The starting design is an 89-residue minibinder that lays two helices against a glyoxalase from Actinomycetes.

Target sequence: MTDNTTRPDTTRPGTTPTMWRRRNDSTHLHEPRPFLRVYTPPGTLDALASSYERLLGTERDMWFAYPEKGLNLAVVGAFLLIEGTEETLAPFRATHGTLLVDSAQAYLTRLAAEGAEITDPLIKVPTGSGFTARHRDGTVIEYVEHRPTEEGL

Starting design: MKISEALKQLLYQIQYPFGLLRRAMKKGDREEVEDVLYAIRKVLRYYKRKMSEEEREEADRIVEEALRLAASGEDAASYVERRLRELMS

In silico complex, binder last:
């Protein structure tokens, strides 16, 4: 037993398959992590993700299929790559950005108290939870939290 | 022939997972292979609920052939794309 070693990561080797990979719990974020959204047509996501992997010198750290929305998603560094048709992408094009936060509920409560409009309510999503708000200045932001928990269903 | 929106969306959406499957198999990452296979099956199941029995059978044939191609190291995503083009023509 190594008394000096900790395993901070959640690991599930060879047990339960999941709809997504490289899940990171966002609870420990000291500040929001912004994602730059990039939209791409059907059939093009893997090539696009590979090009960003080459550009940034890093591997994608998240992927999942989201059939309820007709989307595929990948994250490479700061880039959130979203694949869909013009119709399935349209609702997301109105959003100025996505922030990964430590607690979506905390931000929802804070934003509502400050007079922001919650345009999409807080709901469970494959990677955790998320909502969308229009700030008083008109900026539209999706707030998401990542929770590698029972969502592994 | 005019295919349903569900069959069209299935064949668009699974191309990316089949690309991931090929990469995971080349790396020998068994855990990622299982995750991607699970994702493919859940996406297939989701769209099949919205299809006629005839289209469910067509969807099953396409995905089974794509899985066979992937297991042989071939480009299953390109096969799916080709089948979609053929069905839309």
């Amino acid at each position: 037993m190594t008394d000096n070693t900790t395993r901070p990561d959640t690991t599930r080797p060879g047990t339960t398959p999941t709809m997504w990979r490289r899940r990171n719990d966002s609870t420990h974020l000291h500040e929001p992590r912004p994602f730059l959204r990039v939209y791409t047509p059907p059939g093009t996501l893997d090539a696009l993700a590979s090009s960003y992997e080459r550009l940034l010198g890093t591997e994608r750290d998240m992927w999942f299929a989201y059939p309820e929305k007709g989307l595929n998603l990948a994250v490479v560094g700061a880039f959130l790559l979203i694949e869909g048709t013009e119709e399935t992408l349209a609702p997301f094009r109105a959003t100025h950005g996505t922030l990964l936060v430590d607690s979506a509920q905390a931000y929802l409560t804070r934003l509502a108290a400050e007079g922001a409009e919650i345009t999409d309510p807080l709901i469970k999503v494959p990677t955790g939870s998320g909502f969308t708000a229009r700030h008083r200045d008109g900026t539209v932001i999706e707030y998401v939290e990542h929770r590698p928990t029972e969502e592994g269903l | 022939m005019k295919i349903s929106e569900a069959l069209k969306q299935l064949l668009y959406q699974i191309q990316y997972p089949f690309g991931l499957l090929r990469r995971a198999m080349k790396k020998g990452d068994r855990e990622e292979v299982e995750d991607v296979l699970y994702a493919i099956r859940k996406v297939l199941r989701y769209y099949k609920r919205k299809m006629s029995e005839e289209e469910r059978e067509e969807a099953d044939r396409i995905v089974e052939e794509a899985l066979r191609l992937a297991a042989s190291g071939e480009d299953a995503a390109s096969y799916v794309e080709r089948r979609l083009r053929e069905l839309m023509s």

On the binder's first helix, Gln13 hydrogen-bonds to the target at Leu71 and Asn72, while Tyr16 rests among the target's Leu45, Asp46, Trp63 and Asn72. Both helices meet the target's Trp63, and the second also reaches its Pro17 to Arg21 stretch and Pro67. Every structure and binding effect described here is a computational prediction, not a measurement. Mutations are always in the binder, and each mutant is compared with the working design, the best one so far.

## Gln9His, Gln15Phe and Tyr38Leu

Gln9 and Gln15 only graze the target, at Thr85 and Gly43, whereas Tyr38 lies against its Pro17, Thr18, Met19 and Leu153. Changing all three is predicted to be strongly deleterious, and no reliable pose emerges. Leucine may be too small to replace the broad tyrosine ring, though either new ring on the first helix could also interfere.

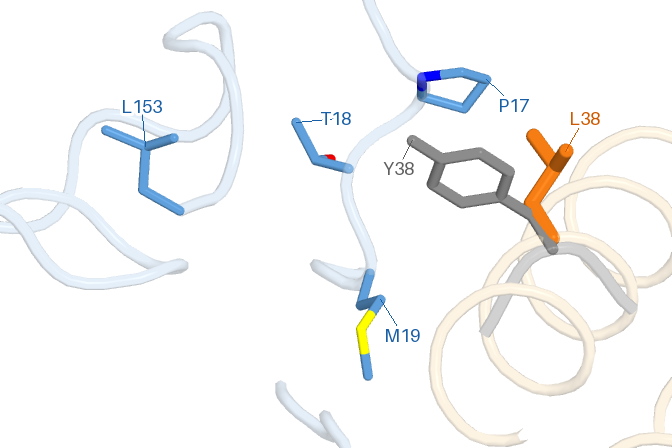
Tyr38Leu beside the target's Pro17, Thr18, Met19 and Leu153, with the old side chain gray, the new one orange and target residues blue. In every panel, a dashed line is a polar contact in that particular model; the text counts only contacts that most of the models share.

## Arg23His and Glu32Gln

Arg23 forms a salt bridge with the target's Glu53, close to the like charge of its Arg60. Binder Glu32 pairs with the target's Arg21 and hydrogen-bonds to its Trp63. The mutant scores far below the working design and cannot be placed with confidence. Both replacements are largely uncharged, so the loss of two ion pairs is a plausible cause.

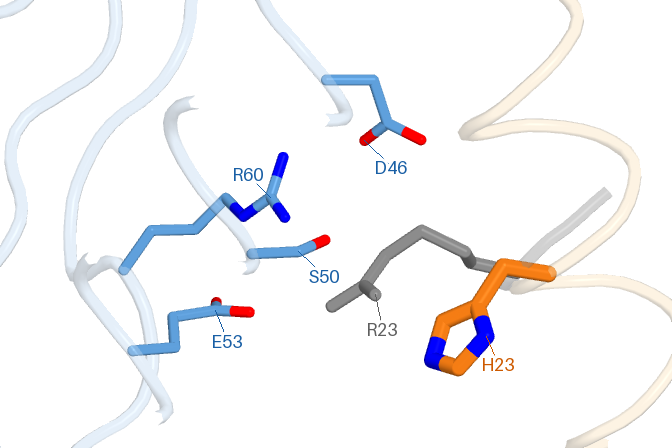
Arg23His near the target's Asp46, Glu53 and Arg60.

## Asp29Ser and Glu34Lys

Asp29, in a binder loop, makes a salt bridge to the target's Arg21, and binder Glu34 brushes the target's Pro17. The modelled interaction gets weaker. Neither new residue keeps a steady contact, and the pose shifts: binder Glu32 loses the target's Arg21, and binder Asp35 loses its Thr18 and Trp63. Making this region less acidic may loosen its hold on the arginine.

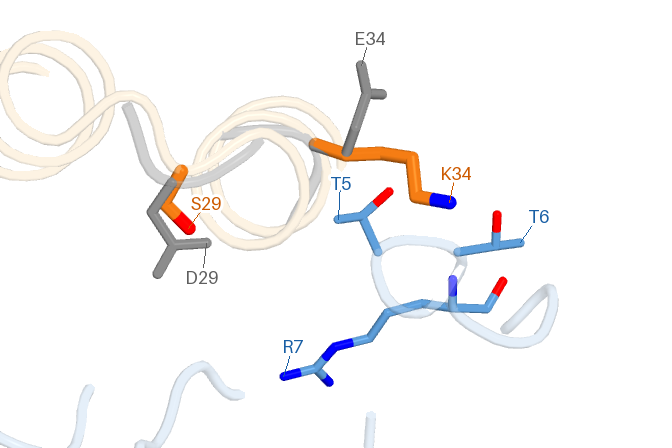
Glu34Lys and Asp29Ser, with the target's Thr5, Thr6 and Arg7.

## Pro17Leu, Val36Ala and Tyr46Phe

The binder's Pro17 has only a glancing contact with the target's Asn72. Val36 sits on the target's Trp63, and Tyr46 on its Pro67 and Glu68. Together the mutations are predicted to be highly deleterious, leaving no dependable pose. Alanine would cover less of the tryptophan and phenylalanine lacks a hydroxyl, but the three effects cannot be separated.

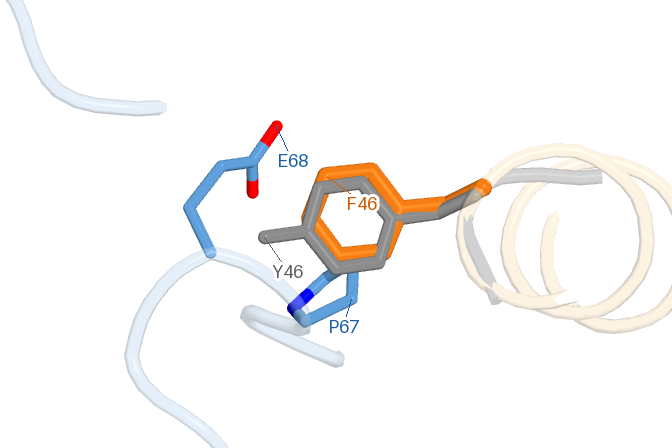
Tyr46Phe beside the target's Pro67 and Glu68.

## Arg23Lys and Tyr38Ser

Arg23 is the partner of the target's Glu53, and Tyr38 covers the target's Pro17 to Met19 and Leu153. This mutant scores below the working design. Lys23 finds a salt bridge to the target's Asp46 and a hydrogen bond to its Ser50, still near its Arg60. Ser38 makes no lasting contact, and binder Asp35 loses its bond to the target's Thr18 backbone. Since lysine keeps an ion pair, the missing ring seems the likelier cost.

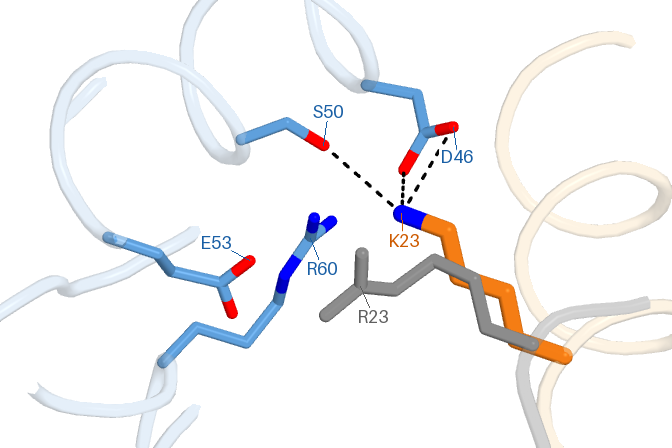
Arg23Lys among the target's Asp46, Ser50, Glu53 and Arg60.

## Gln13Lys and Glu32Asp

Gln13 leans on the target's Pro67 and bonds to its Leu71 backbone and Asn72, while Glu32 engages its Arg21 and Trp63. The modelled interaction becomes much weaker, with no trustworthy pose. Lysine cannot both donate and accept hydrogen bonds as an amide does, and aspartate may be too short to reach the glutamate's partners.

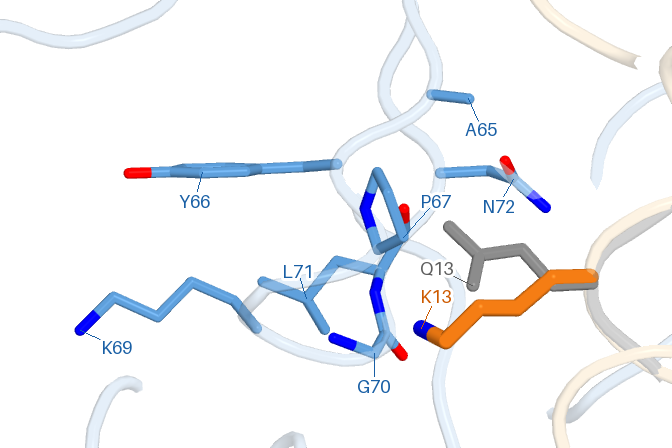
Gln13Lys near the target's Pro67, Leu71 and Asn72.

## Arg23Glu, Asp29Asn and Tyr46Leu

Arg23 and Asp29 form salt bridges with the target's Glu53 and Arg21 respectively, and Tyr46 lies over its Pro67 and Glu68. The combination scores far lower, and its placement is uncertain. Reversing one charge and erasing another probably costs both bridges, while leucine offers the target's proline no flat ring.

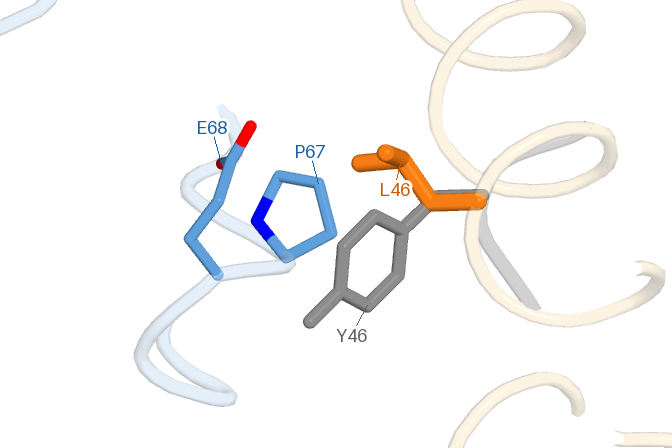
Tyr46Leu next to the target's Pro67 and Glu68.

## Tyr16Phe and Pro17Leu

Tyr16 nestles among the target's Leu45, Asp46, Trp63 and Asn72 and hydrogen-bonds to its Arg60. Binder Pro17 just reaches the target's Asn72. The pair is predicted to be beneficial, and this mutant becomes the working design.

Phe16 gives up the hydrogen bond but keeps the same packing, and Leu17 now meets the target's Trp63 and Ala65. Binder Gln13 adds contacts with the target's Asn72, and binder Arg23 settles against its Arg60. Leucine probably helps by covering nonpolar surface and removing a proline from a helix. Its earlier appearance with Val36Ala and Tyr46Phe now casts suspicion on those two mutations.

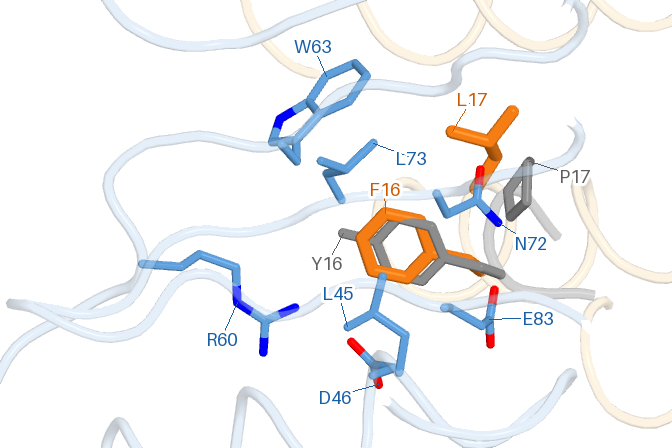
Tyr16Phe and Pro17Leu, with the target's Leu45, Asp46, Arg60, Trp63 and Asn72.

## Glu5Lys and Lys42Tyr

Glu5 has no steady partner on the target, and Lys42 lies against the target's Met19. The modelled interaction gets stronger, so both mutations are carried forward. Tyr42 contacts the target's Pro17 and Pro67 and hydrogen-bonds to its Glu68, while Lys5 only skims its Glu87. Binder Glu32 loses its salt bridge to the target's Arg21. Aromatic rings suit proline surfaces, which makes the tyrosine the more likely source of the gain.

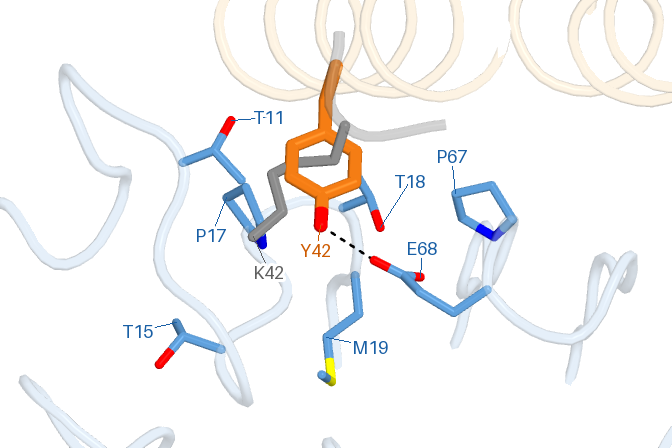
Lys42Tyr among the target's Pro17, Met19, Pro67 and Glu68.

## Tyr12Glu and Gln13Met

Tyr12 rests on the target's Pro42, and Gln13 contacts its Pro67 and hydrogen-bonds at its Leu71 and Asn72. Scoring far below the working design, the mutant has no convincing pose. Glutamate puts a charge where a ring met proline. Methionine, like the earlier lysine, lacks the amide that appears to anchor position 13.

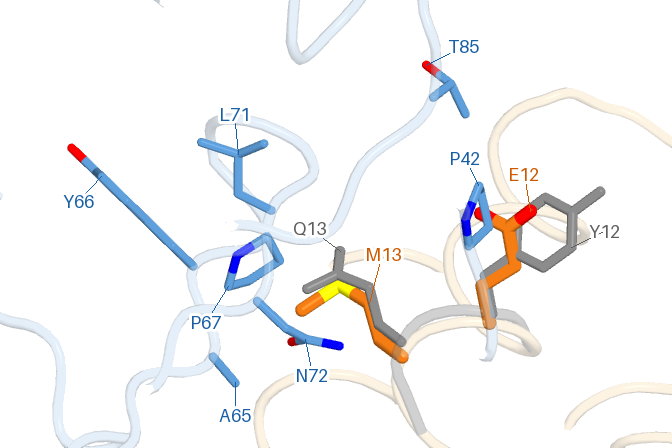
Gln13Met and Tyr12Glu near the target's Pro42, Pro67, Leu71 and Asn72.

## Leu17Lys and Leu20Phe

Both leucines touch the target's Trp63, and Leu17 also reaches its Ala65. Replacing them is predicted to be severely deleterious, and no pose is well supported. Lysine would bring a charge onto a nonpolar patch, and phenylalanine may be too bulky beside the tryptophan.

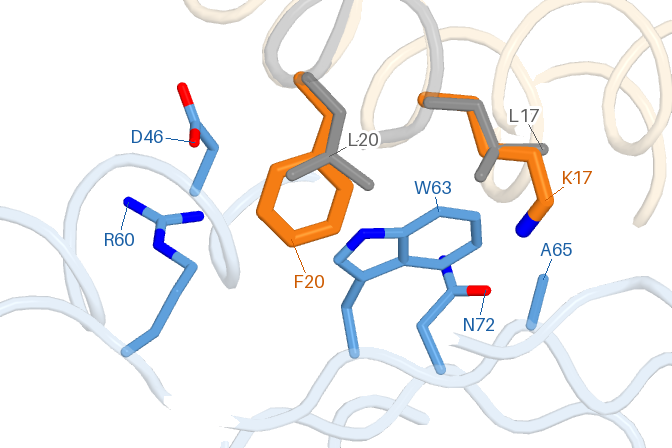
Leu20Phe and Leu17Lys around the target's Trp63 and Ala65.

## Gln9Met, Gly19Ala and Leu20Val

Gln9 lightly touches the target's Gly70 and Thr88, Gly19 grazes its Asp46, and Leu20 sits on its Trp63. The mutant scores above the working design and replaces it.

Met9 lies against the target's Gly70 and Thr85, Ala19 meets its Asp46, and Val20 keeps the tryptophan contact. Binder Glu31 gains a salt bridge to the target's Arg12, while binder Arg23 loses the one to its Glu53. Two marginal contacts have become real packing, and alanine favors a helix more than glycine does. Either could explain the gain.

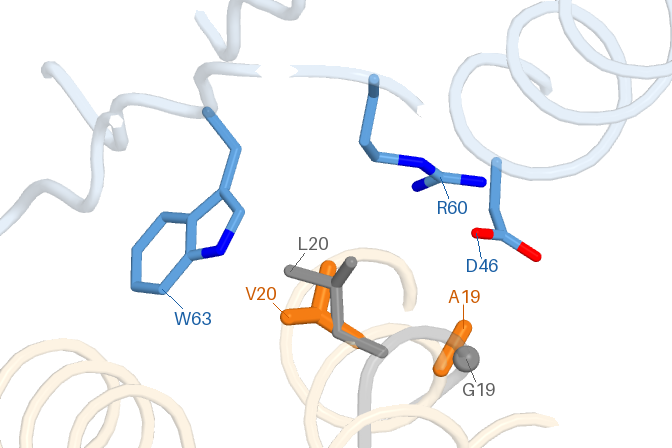
Leu20Val and Gly19Ala beside the target's Asp46, Arg60 and Trp63.

## Phe16Lys and Asp35Val

Phe16 occupies the site formed by the target's Leu45, Asp46, Trp63 and Asn72. Binder Asp35 now pairs with the target's Arg12 and lies against its Trp20 and Trp63. The modelled interaction weakens sharply, and the binder finds no clear position. A flexible, charged lysine is probably a poor substitute for the ring, and valine cannot form the salt bridge.

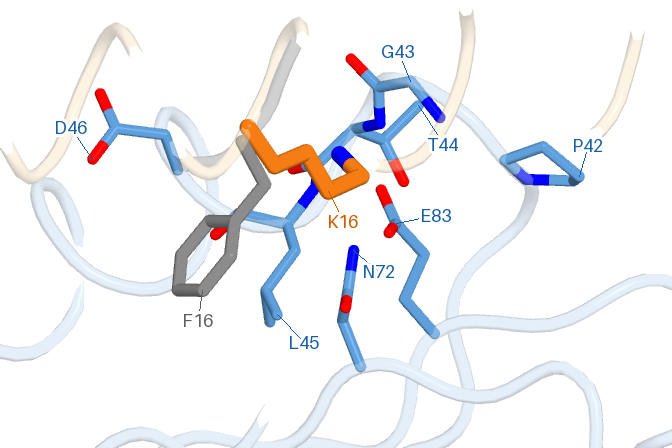
Phe16Lys near the target's Leu45, Asp46 and Asn72.

## Phe16Leu and Tyr42Phe

Phe16 is the ring between the target's Leu45 and Trp63. Tyr42 contacts the target's Thr18, Pro67 and Glu68, hydrogen-bonding to the last. These conservative mutations are predicted to be strongly deleterious, with no secure pose. Position 16 may need aromatic shape as well as hydrophobicity, or position 42 may depend on its hydroxyl, or both.

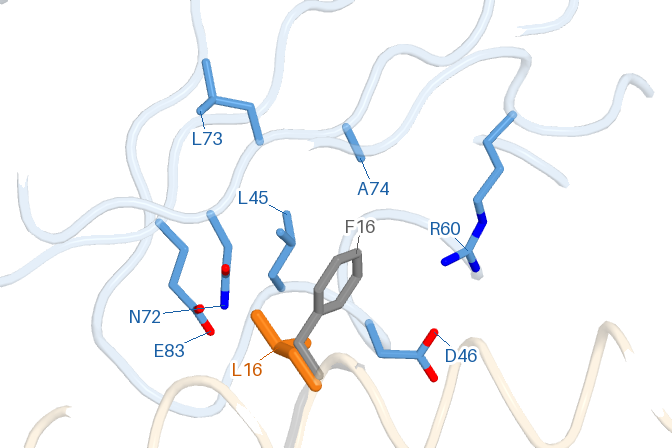
Phe16Leu among the target's Leu45, Asp46, Arg60 and Asn72.

## Leu17Asp, Arg23Tyr and Tyr38Asp

Leu17 covers the target's Trp63 and Ala65, Arg23 now pairs with its Asp46 alongside its Arg60, and Tyr38 rests on the target's Pro17. The mutant scores far below the working design, and its pose is unresolved. Two nonpolar contacts receive carboxylates and an ion pair is removed, any of which could be costly.

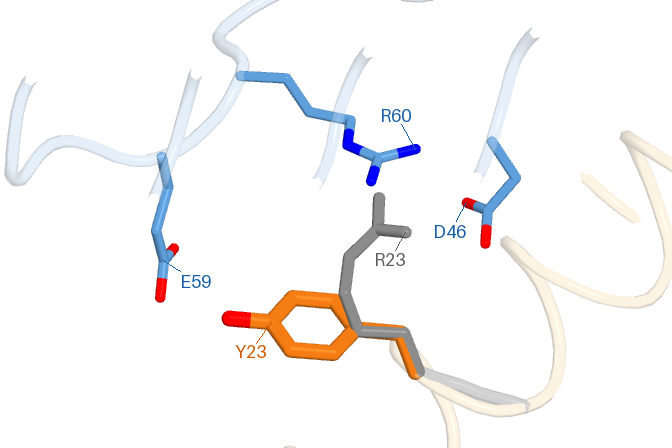
Arg23Tyr near the target's Asp46, Glu59 and Arg60.

## What the target favors

The best design carries Glu5Lys, Gln9Met, Tyr16Phe, Pro17Leu, Gly19Ala, Leu20Val and Lys42Tyr. It scores far above the start, with a confidently predicted interface.

Final design: MKISKALKMLLYQIQFLFAVLRRAMKKGDREEVEDVLYAIRYVLRYYKRKMSEEEREEADRIVEEALRLAASGEDAASYVERRLRELMS

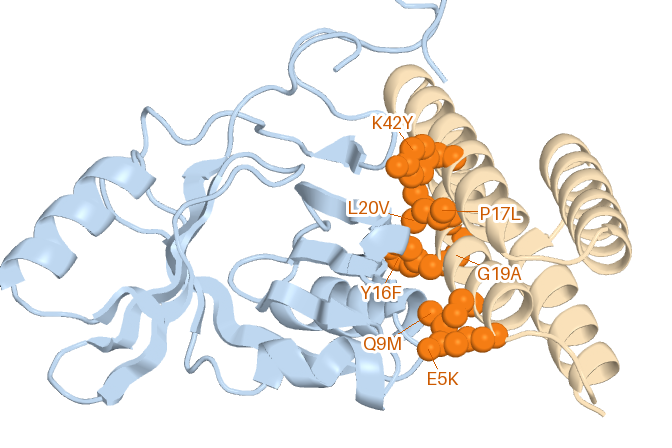
The final complex, with the target pale blue, the binder pale orange and side chains that differ from the start as orange spheres.

Because every mutant combines mutations, preferences at single positions are inferences. The predictions favor a nonpolar core around the target's Trp63: an aromatic ring at binder position 16 and aliphatic side chains at 17, 20 and 36. They also favor methionine at 9, alanine at 19, and Gln13 for hydrogen bonding at the target's Leu71 and Asn72. Binder tyrosines suit the target's prolines, with Tyr12 on Pro42, Tyr38 on Pro17, and Tyr42, Tyr46 and Tyr47 on Pro67.

Around this core, the favored charges are complementary. Binder Arg23 and Lys27 meet the target's Asp46 and Glu59, and binder Glu31 and Asp35 meet its Arg12. Individual salt bridges come and go even as designs improve, so the packing looks more fundamental. The predictions argue against charges at binder positions 12, 16, 17 and 38, a bulky ring at 20, loss of the amide at 13, and smaller replacements for the interface's aromatic rings.